# Nanobody recognition of a RelE/ParE family toxin

The target is a type II toxin-antitoxin system RelE/ParE family toxin from the Patescibacteria group: MVYKFVLTKQAATDLRSLEKETVKRILKKLIWFEKQSEPLHYAKRLREPAAGDVRFRIGDYRAIALINHKQKRIEIVQIGHRREIYL

Starting nanobody, numbered sequentially: QVQLVESGGGLVQAGGSLRLSCAASGYTSSIFEHGWFRQAPGKEREGVAAMYFEVERTLYADSVKGRFTISRDKGKNTVYLQMDSLKPEDTATYYCAAKVLGSSPHRKYHWGQGTQVTVSS

Predicted structure:
Amino acid sequence: MVYKFVLTKQAATDLRSLEKETVKRILKKLIWFEKQSEPLHYAKRLREPAAGDVRFRIGDYRAIALINHKQKRIEIVQIGHRREIYL
Amino acid sequence: QVQLVESGGGLVQAGGSLRLSCAASGYTSSIFEHGWFRQAPGKEREGVAAMYFEVERTLYADSVKGRFTISRDKGKNTVYLQMDSLKPEDTATYYCAAKVLGSSPHRKYHWGQGTQVTVSS
């Protein structure tokens, strides 16, 4: 079954703070993950509850997501440079 | 800035319950995530529970699933941690934490000062 990627308000705000070419690259990669048969294969499971469920790597950027198994959604809650994604 | 103040800690016997409160003040409309952490003496701080507001999701550490429940009261800018079936292993200082919305690189946790929970045998 196919998971849909969705952006939260915070994730959309994160993207608006980035240069347009960087945004295009991030969105293209998120679409690529979404089209895979098992998108979560490309995600790293996070161990801290407050960090989120999984993390996707997009070059020097990270996308933090929560997995909604019931609705088959991967909810992107935060996007940022690896130097700025912290606890 | 955002300020967080925990309350509700105390001494309780094993099997008992406590409810922690975290009152937020200041720039609270920007908070998109609350978390509860705990730290026992000589141990690293560990995450216990988290709540993401927009997507209405809660996450828990395996060690507390089924026993602890995070919730909130929007009207009071307060987040709660209901702790049931407490064990001596739950003894720790409990900290409330929050992340705020923004375009700035300062997306780190804002921390409260902590409240002590002691669970006796």

Every structure and binding outcome here is a computed prediction rather than a measurement.

Step 1. Owing to V55T in CDR2, the predicted complex weakens. Valine and threonine both rest against the target's Glu75, so the contacts offer little explanation, though a hydroxyl may be costlier to bury than a methyl group. The parent sequence, meaning the best design so far, stands.

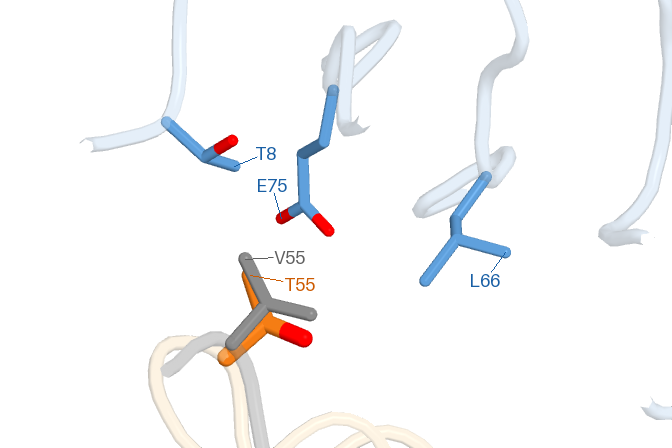
V55T near target Thr8, Leu66 and Glu75, with the old side chain gray, the new one orange and target residues blue. Here and below, any dashes link polar atoms that lie close in one sampled model; the text counts only contacts that most of the models share.

Step 2. Swap in Y52P+R107T and the nanobody is predicted to bind more weakly. In the parent, Tyr52 of CDR2 lies against target Leu66 and Val77 and hydrogen-bonds to the backbone of target Ala50 and Gly52. Arg107 of CDR3 pairs with target Asp14. The variant cannot be placed reliably, and either mutation could be responsible. Both are dropped.

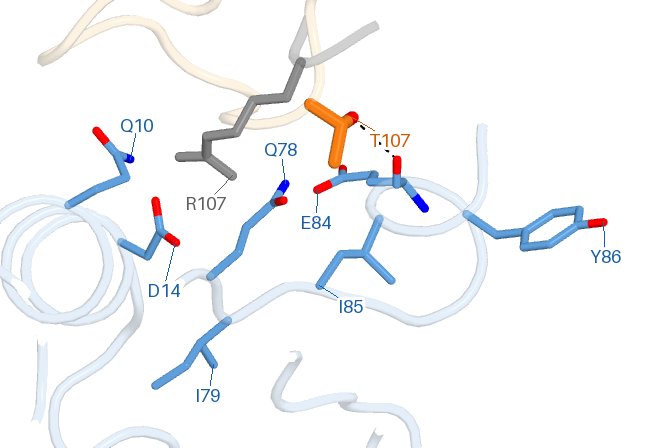
R107T, with target residues including Gln10, Asp14 and Gln78.

Step 3. Y52F alone raises predicted affinity. Removing the hydroxyl gives up the backbone hydrogen bonds, while the ring stays against target Leu66 and Val77. Those bonds may not have repaid the cost of stripping water from the hydroxyl. This variant becomes the parent sequence.

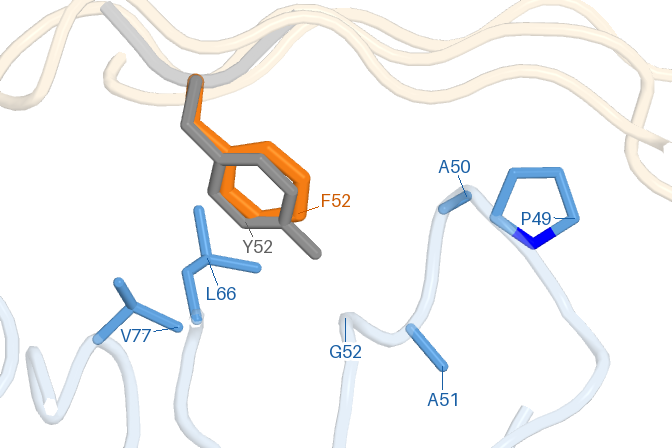
Y52F among target residues 49 to 52, Leu66 and Val77.

Step 4. Once R57D+G102Y is in the sequence, expected affinity falls sharply, and no dependable pose emerges. Arg57 of CDR2 forms salt bridges with target Asp53 and Glu75, touches Leu66 and hydrogen-bonds to the Ile67 backbone. Aspartate would plausibly be repelled there, although tyrosine might also crowd the spot where CDR3's Gly102 grazes target Thr13. Neither mutation is kept.

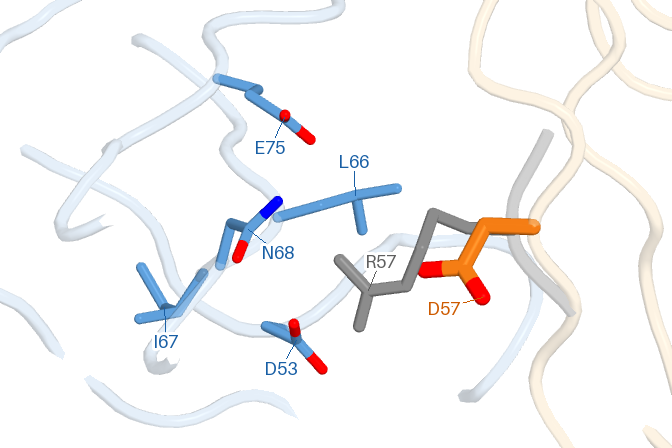
R57D laid onto the parent's pose, near target Asp53, Leu66, Ile67 and Glu75.

Step 5. With E54T in CDR2, the modelled complex weakens. Glu54 lies along target Thr8 and Lys9 and hydrogen-bonds to the Lys9 backbone. Threonine only brushes Thr8, probably because it is too short to reach further. Glutamate stays.

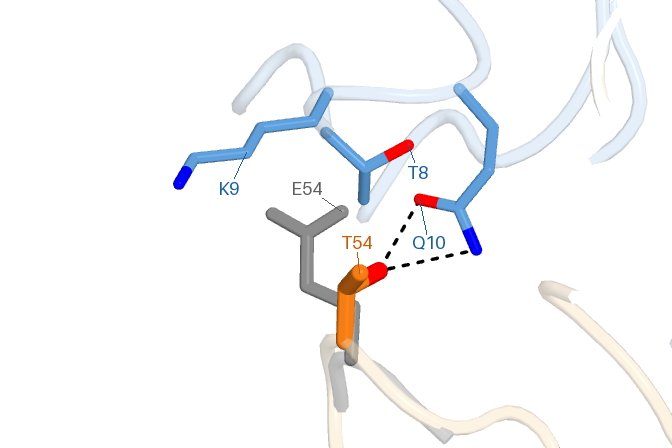
E54T beside target Thr8, Lys9 and Gln10.

Step 6. Put in E54W instead and the result is a much weaker predicted binder, with no trustworthy placement. Tryptophan has size but lacks a carboxylate to accept a backbone hydrogen bond. Together with the threonine result, this suggests that the site needs both reach and suitable polarity. The parent is unchanged.

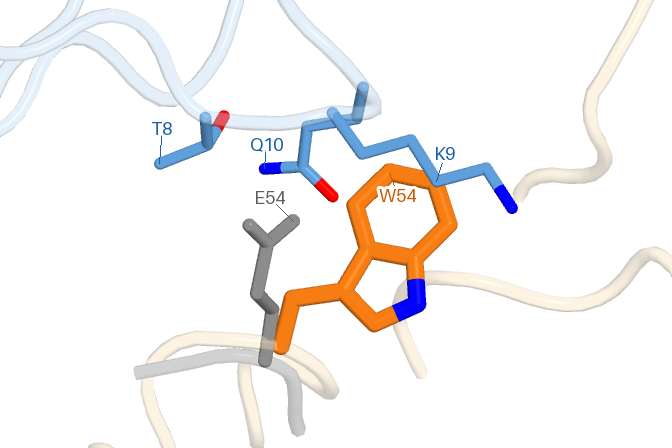
E54W beside target Thr8, Lys9 and Gln10.

Step 7. F52V registers a large drop in predicted affinity. Valine keeps the contact with target Leu66 but loses Val77, and the binder's Leu59 trades target Gly52 for Leu66. Hydrophobicity alone seems insufficient, since it apparently takes a ring to span this patch. Phe52 is retained.

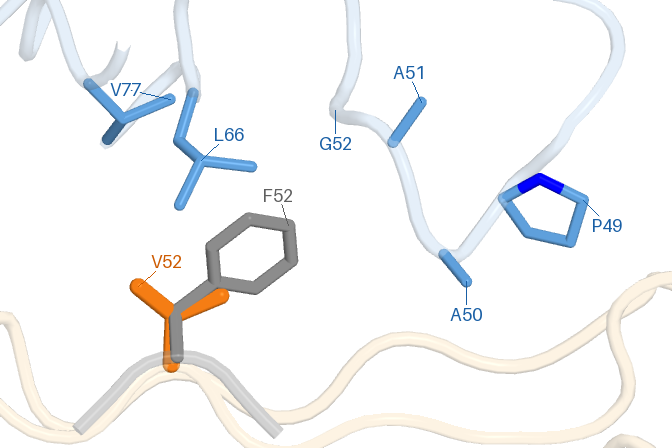
F52V among target residues 49 to 52, Leu66 and Val77.

Step 8. Once V100L+R107Q is in CDR3, predicted affinity is higher. Val100 only skims target Gln10, Arg107 no longer holds its salt bridge in this parent, and neither replacement makes a lasting contact. Elsewhere, the binder's Glu33, Phe52 and Leu59 gain contacts with target Ala50, Gly52 and Leu66, respectively, while its Lys99 loses a hydrogen bond to target Gln78. The benefit may be indirect, through loop shape or seating. Both mutations carry forward.

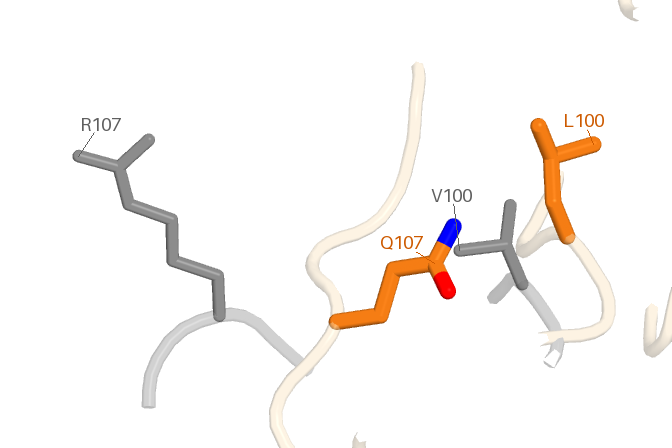
R107Q and V100L, with no target residue close enough to draw.

Step 9. Owing to F32R+G102E+S104N, the computed complex weakens. In CDR1, Phe32 lies against target Gln10 and Val77; arginine keeps the first contact and replaces the second with a hydrogen bond to the Val77 backbone. In CDR3, position 102 loses its backbone hydrogen bond to target Gln10, and position 104 its faint touch on Asp14. The binder also loses contacts with target Pro49, Ala50 and Gly52. The cause cannot be narrowed to one mutation, and all are discarded.

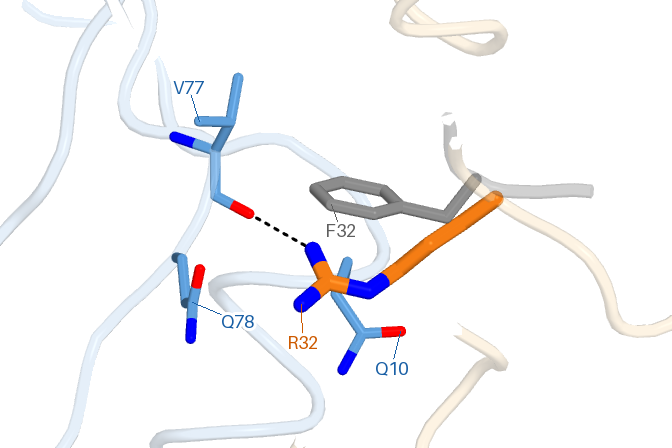
F32R near target Gln10, Val77 and Gln78.

Step 10. Swap in F32W+K99R+L101I and the nanobody is expected to bind more strongly. The larger ring at 32 covers target Gln78 as well as Gln10 and Val77. In CDR3, Lys99 merely grazes target Gln78 and Leu87, whereas Arg99, with its multiple donors, hydrogen-bonds to Gln78 and the target's Ala50 backbone. Ile101 adds target Lys9 to the existing Gln10 contact. These gains appear to outweigh lost contacts with target Pro49 and Gly80, and the three mutations enter the parent together.

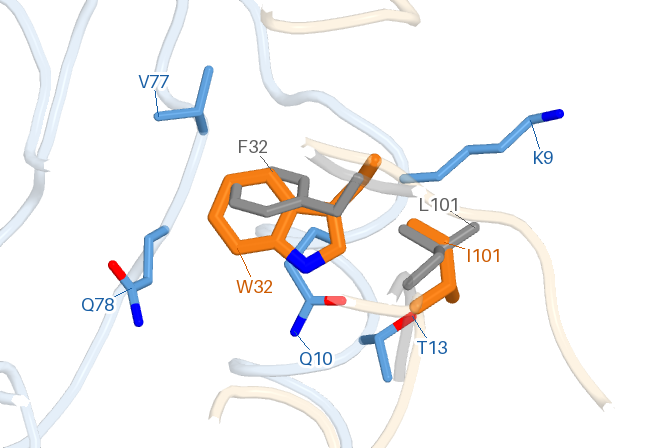
F32W and L101I near target Lys9, Gln10, Thr13, Val77 and Gln78.

Step 11. G102S+Y109W in CDR3 lifts predicted affinity. Ser102 preserves glycine's backbone hydrogen bond to target Gln10, and the binder's Trp32 now also hydrogen-bonds to that residue. Position 109 exchanges a hydrogen bond to the target's Ala50 backbone for contacts with Ala50 and Leu87. This echoes the loss of a hydroxyl at 52, but neither mutation is tested alone. Both are kept.

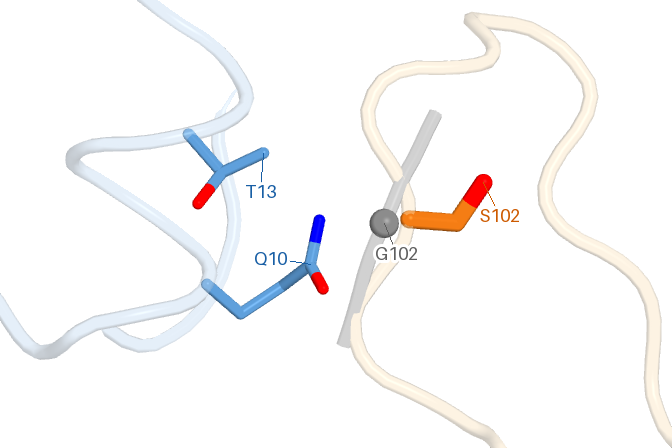
G102S near target Gln10 and Thr13.

Step 12. Once V55Y+R99G is introduced, expected affinity is far lower. Tyr55 reaches target Thr8 and Arg73 in addition to Glu75, and the binder's Ile101 and Lys108 pick up target Thr13 and Asp14. Glycine, however, forfeits both of Arg99's hydrogen bonds, and Trp109 loses target Ala50. New peripheral contacts seem unable to replace these, though the tyrosine could itself be harmful. The parent stands.

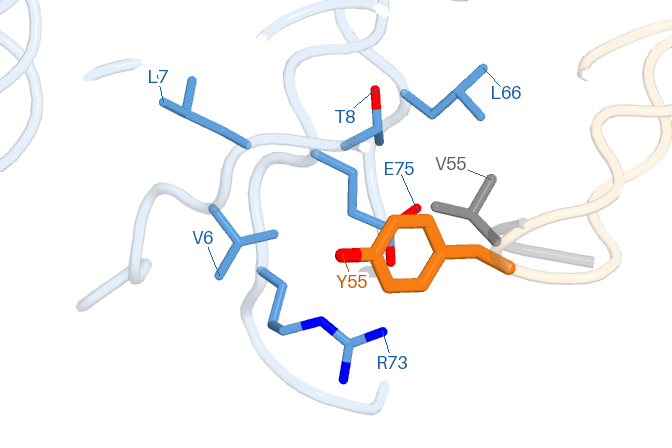
V55Y, with target residues including Thr8, Arg73 and Glu75.

Step 13. With R57Q, the predicted complex weakens greatly and its arrangement becomes uncertain. Glutamine can donate hydrogen bonds, but it is shorter than arginine and cannot form salt bridges with target Asp53 and Glu75. Since this replacement is neutral, the loss points to a need for arginine's charge and reach, beyond simply avoiding repulsion. Arg57 remains.

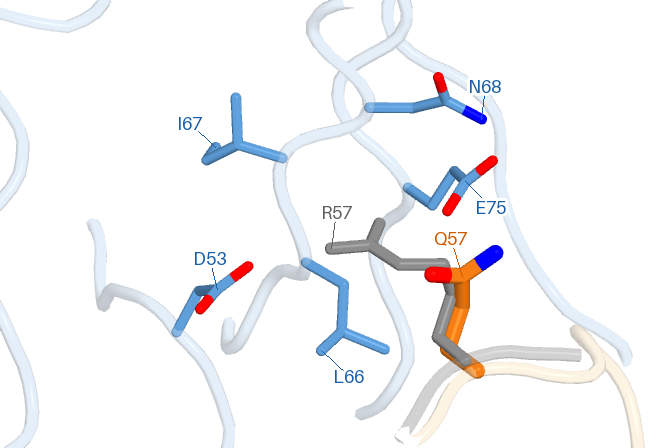
R57Q laid onto the parent's pose, near target Asp53, Leu66, Ile67 and Glu75.

Step 14. Swap in L59F+I101F and predicted binding is much weaker, with no reliable pose. Leu59 of CDR2 nestles among target Pro49, Gly52, Asp53 and Leu66, while Ile101 rests on target Lys9 and Gln10. A rigid ring may be too bulky at one or both sites. The aliphatic residues stay.

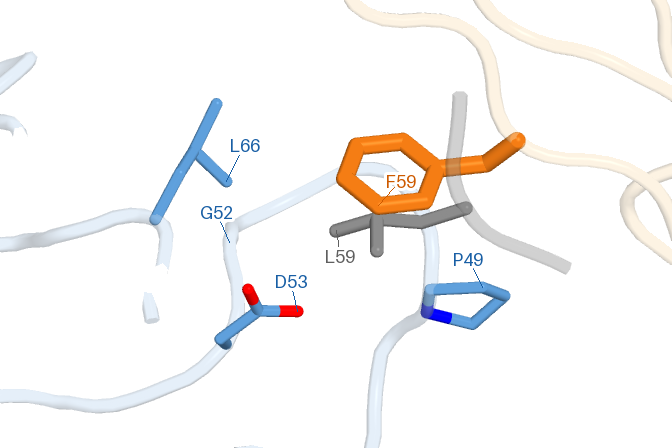
L59F among target Pro49, Gly52, Asp53 and Leu66.

Step 15. E33I+S102T+W109F leaves predicted affinity about level. Thr102 keeps the backbone hydrogen bond to target Gln10, and Phe109 still meets target Ala50 and Leu87. In CDR1, Ile33 touches target Ala50 more lightly than glutamate does, while Phe52 gains contact with it. The exchanges seem tolerated, although opposing effects could cancel. The parent is retained.

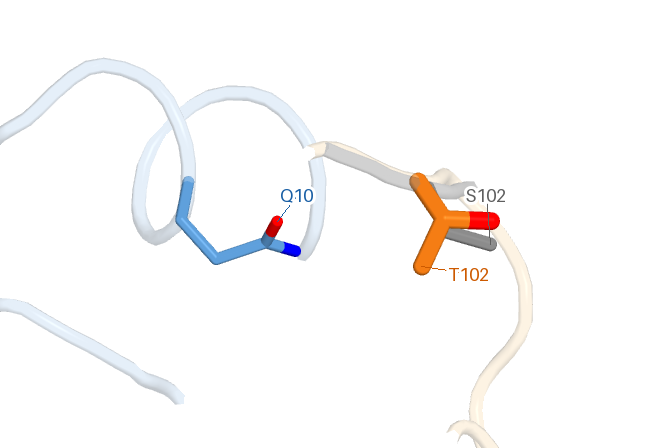
S102T beside target Gln10.

Step 16. Once W32H+E54L+S103R is in place, computed affinity is far lower. His32 still touches target Gln10 but loses the hydrogen bond to it, along with the Val77 and Gln78 contacts. Leu54 meets target Thr8 and Gln10 but cannot hydrogen-bond to the Lys9 backbone. Position 103 in CDR3 stays marginal to target Thr13 and Ser17. The losses at 32 and 54 are the likeliest causes, and none of the three mutations is kept.

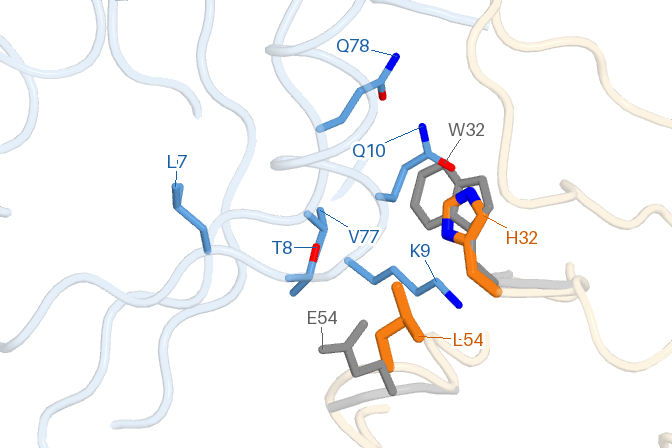
E54L and W32H near target residues 7 to 10, Val77 and Gln78.

The best design is that of step 11, carrying F32W+Y52F+K99R+V100L+L101I+G102S+R107Q+Y109W. Its interface is modelled with confidence, and it is predicted to bind far better than the starting nanobody.

Final sequence: QVQLVESGGGLVQAGGSLRLSCAASGYTSSIWEHGWFRQAPGKEREGVAAMFFEVERTLYADSVKGRFTISRDKGKNTVYLQMDSLKPEDTATYYCAARLISSSPHQKWHWGQGTQVTVSS

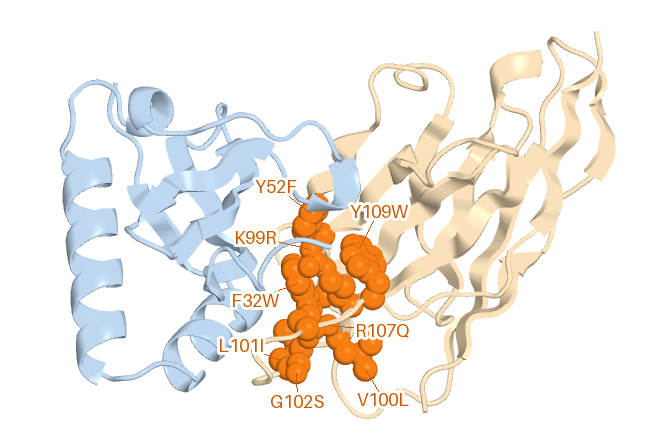
The final complex, with the target pale blue, the binder pale orange and side chains that differ from the start as orange spheres.

For this target, the predictions favor a CDR2 with arginine at 57 between target Asp53 and Glu75, phenylalanine at 52 across Leu66 and Val77, glutamate at 54 reaching the Lys9 backbone, and valine at 55 against Glu75. Single mutations support each of these choices.

Evidence from combined mutations favors binder Trp32 over target Gln10, Val77 and Gln78, and Arg99 linking target Ala50 and Gln78. It also favors aliphatic side chains at 59 and 101, a small residue at 102 whose backbone bonds to target Gln10, and a hydrophobic ring at 109 against target Ala50 and Leu87. Framework Phe37 and Gly47 meet target Ala50 and Glu48, respectively, but are untested.

The predictions argue against removing the charge at 57, shrinking the ring at 52 or restoring its hydroxyl, replacing Glu54 with a short or bulky residue, and putting threonine at 55. Less directly, they discourage stripping the side chain from 99 and putting rings at both 59 and 101.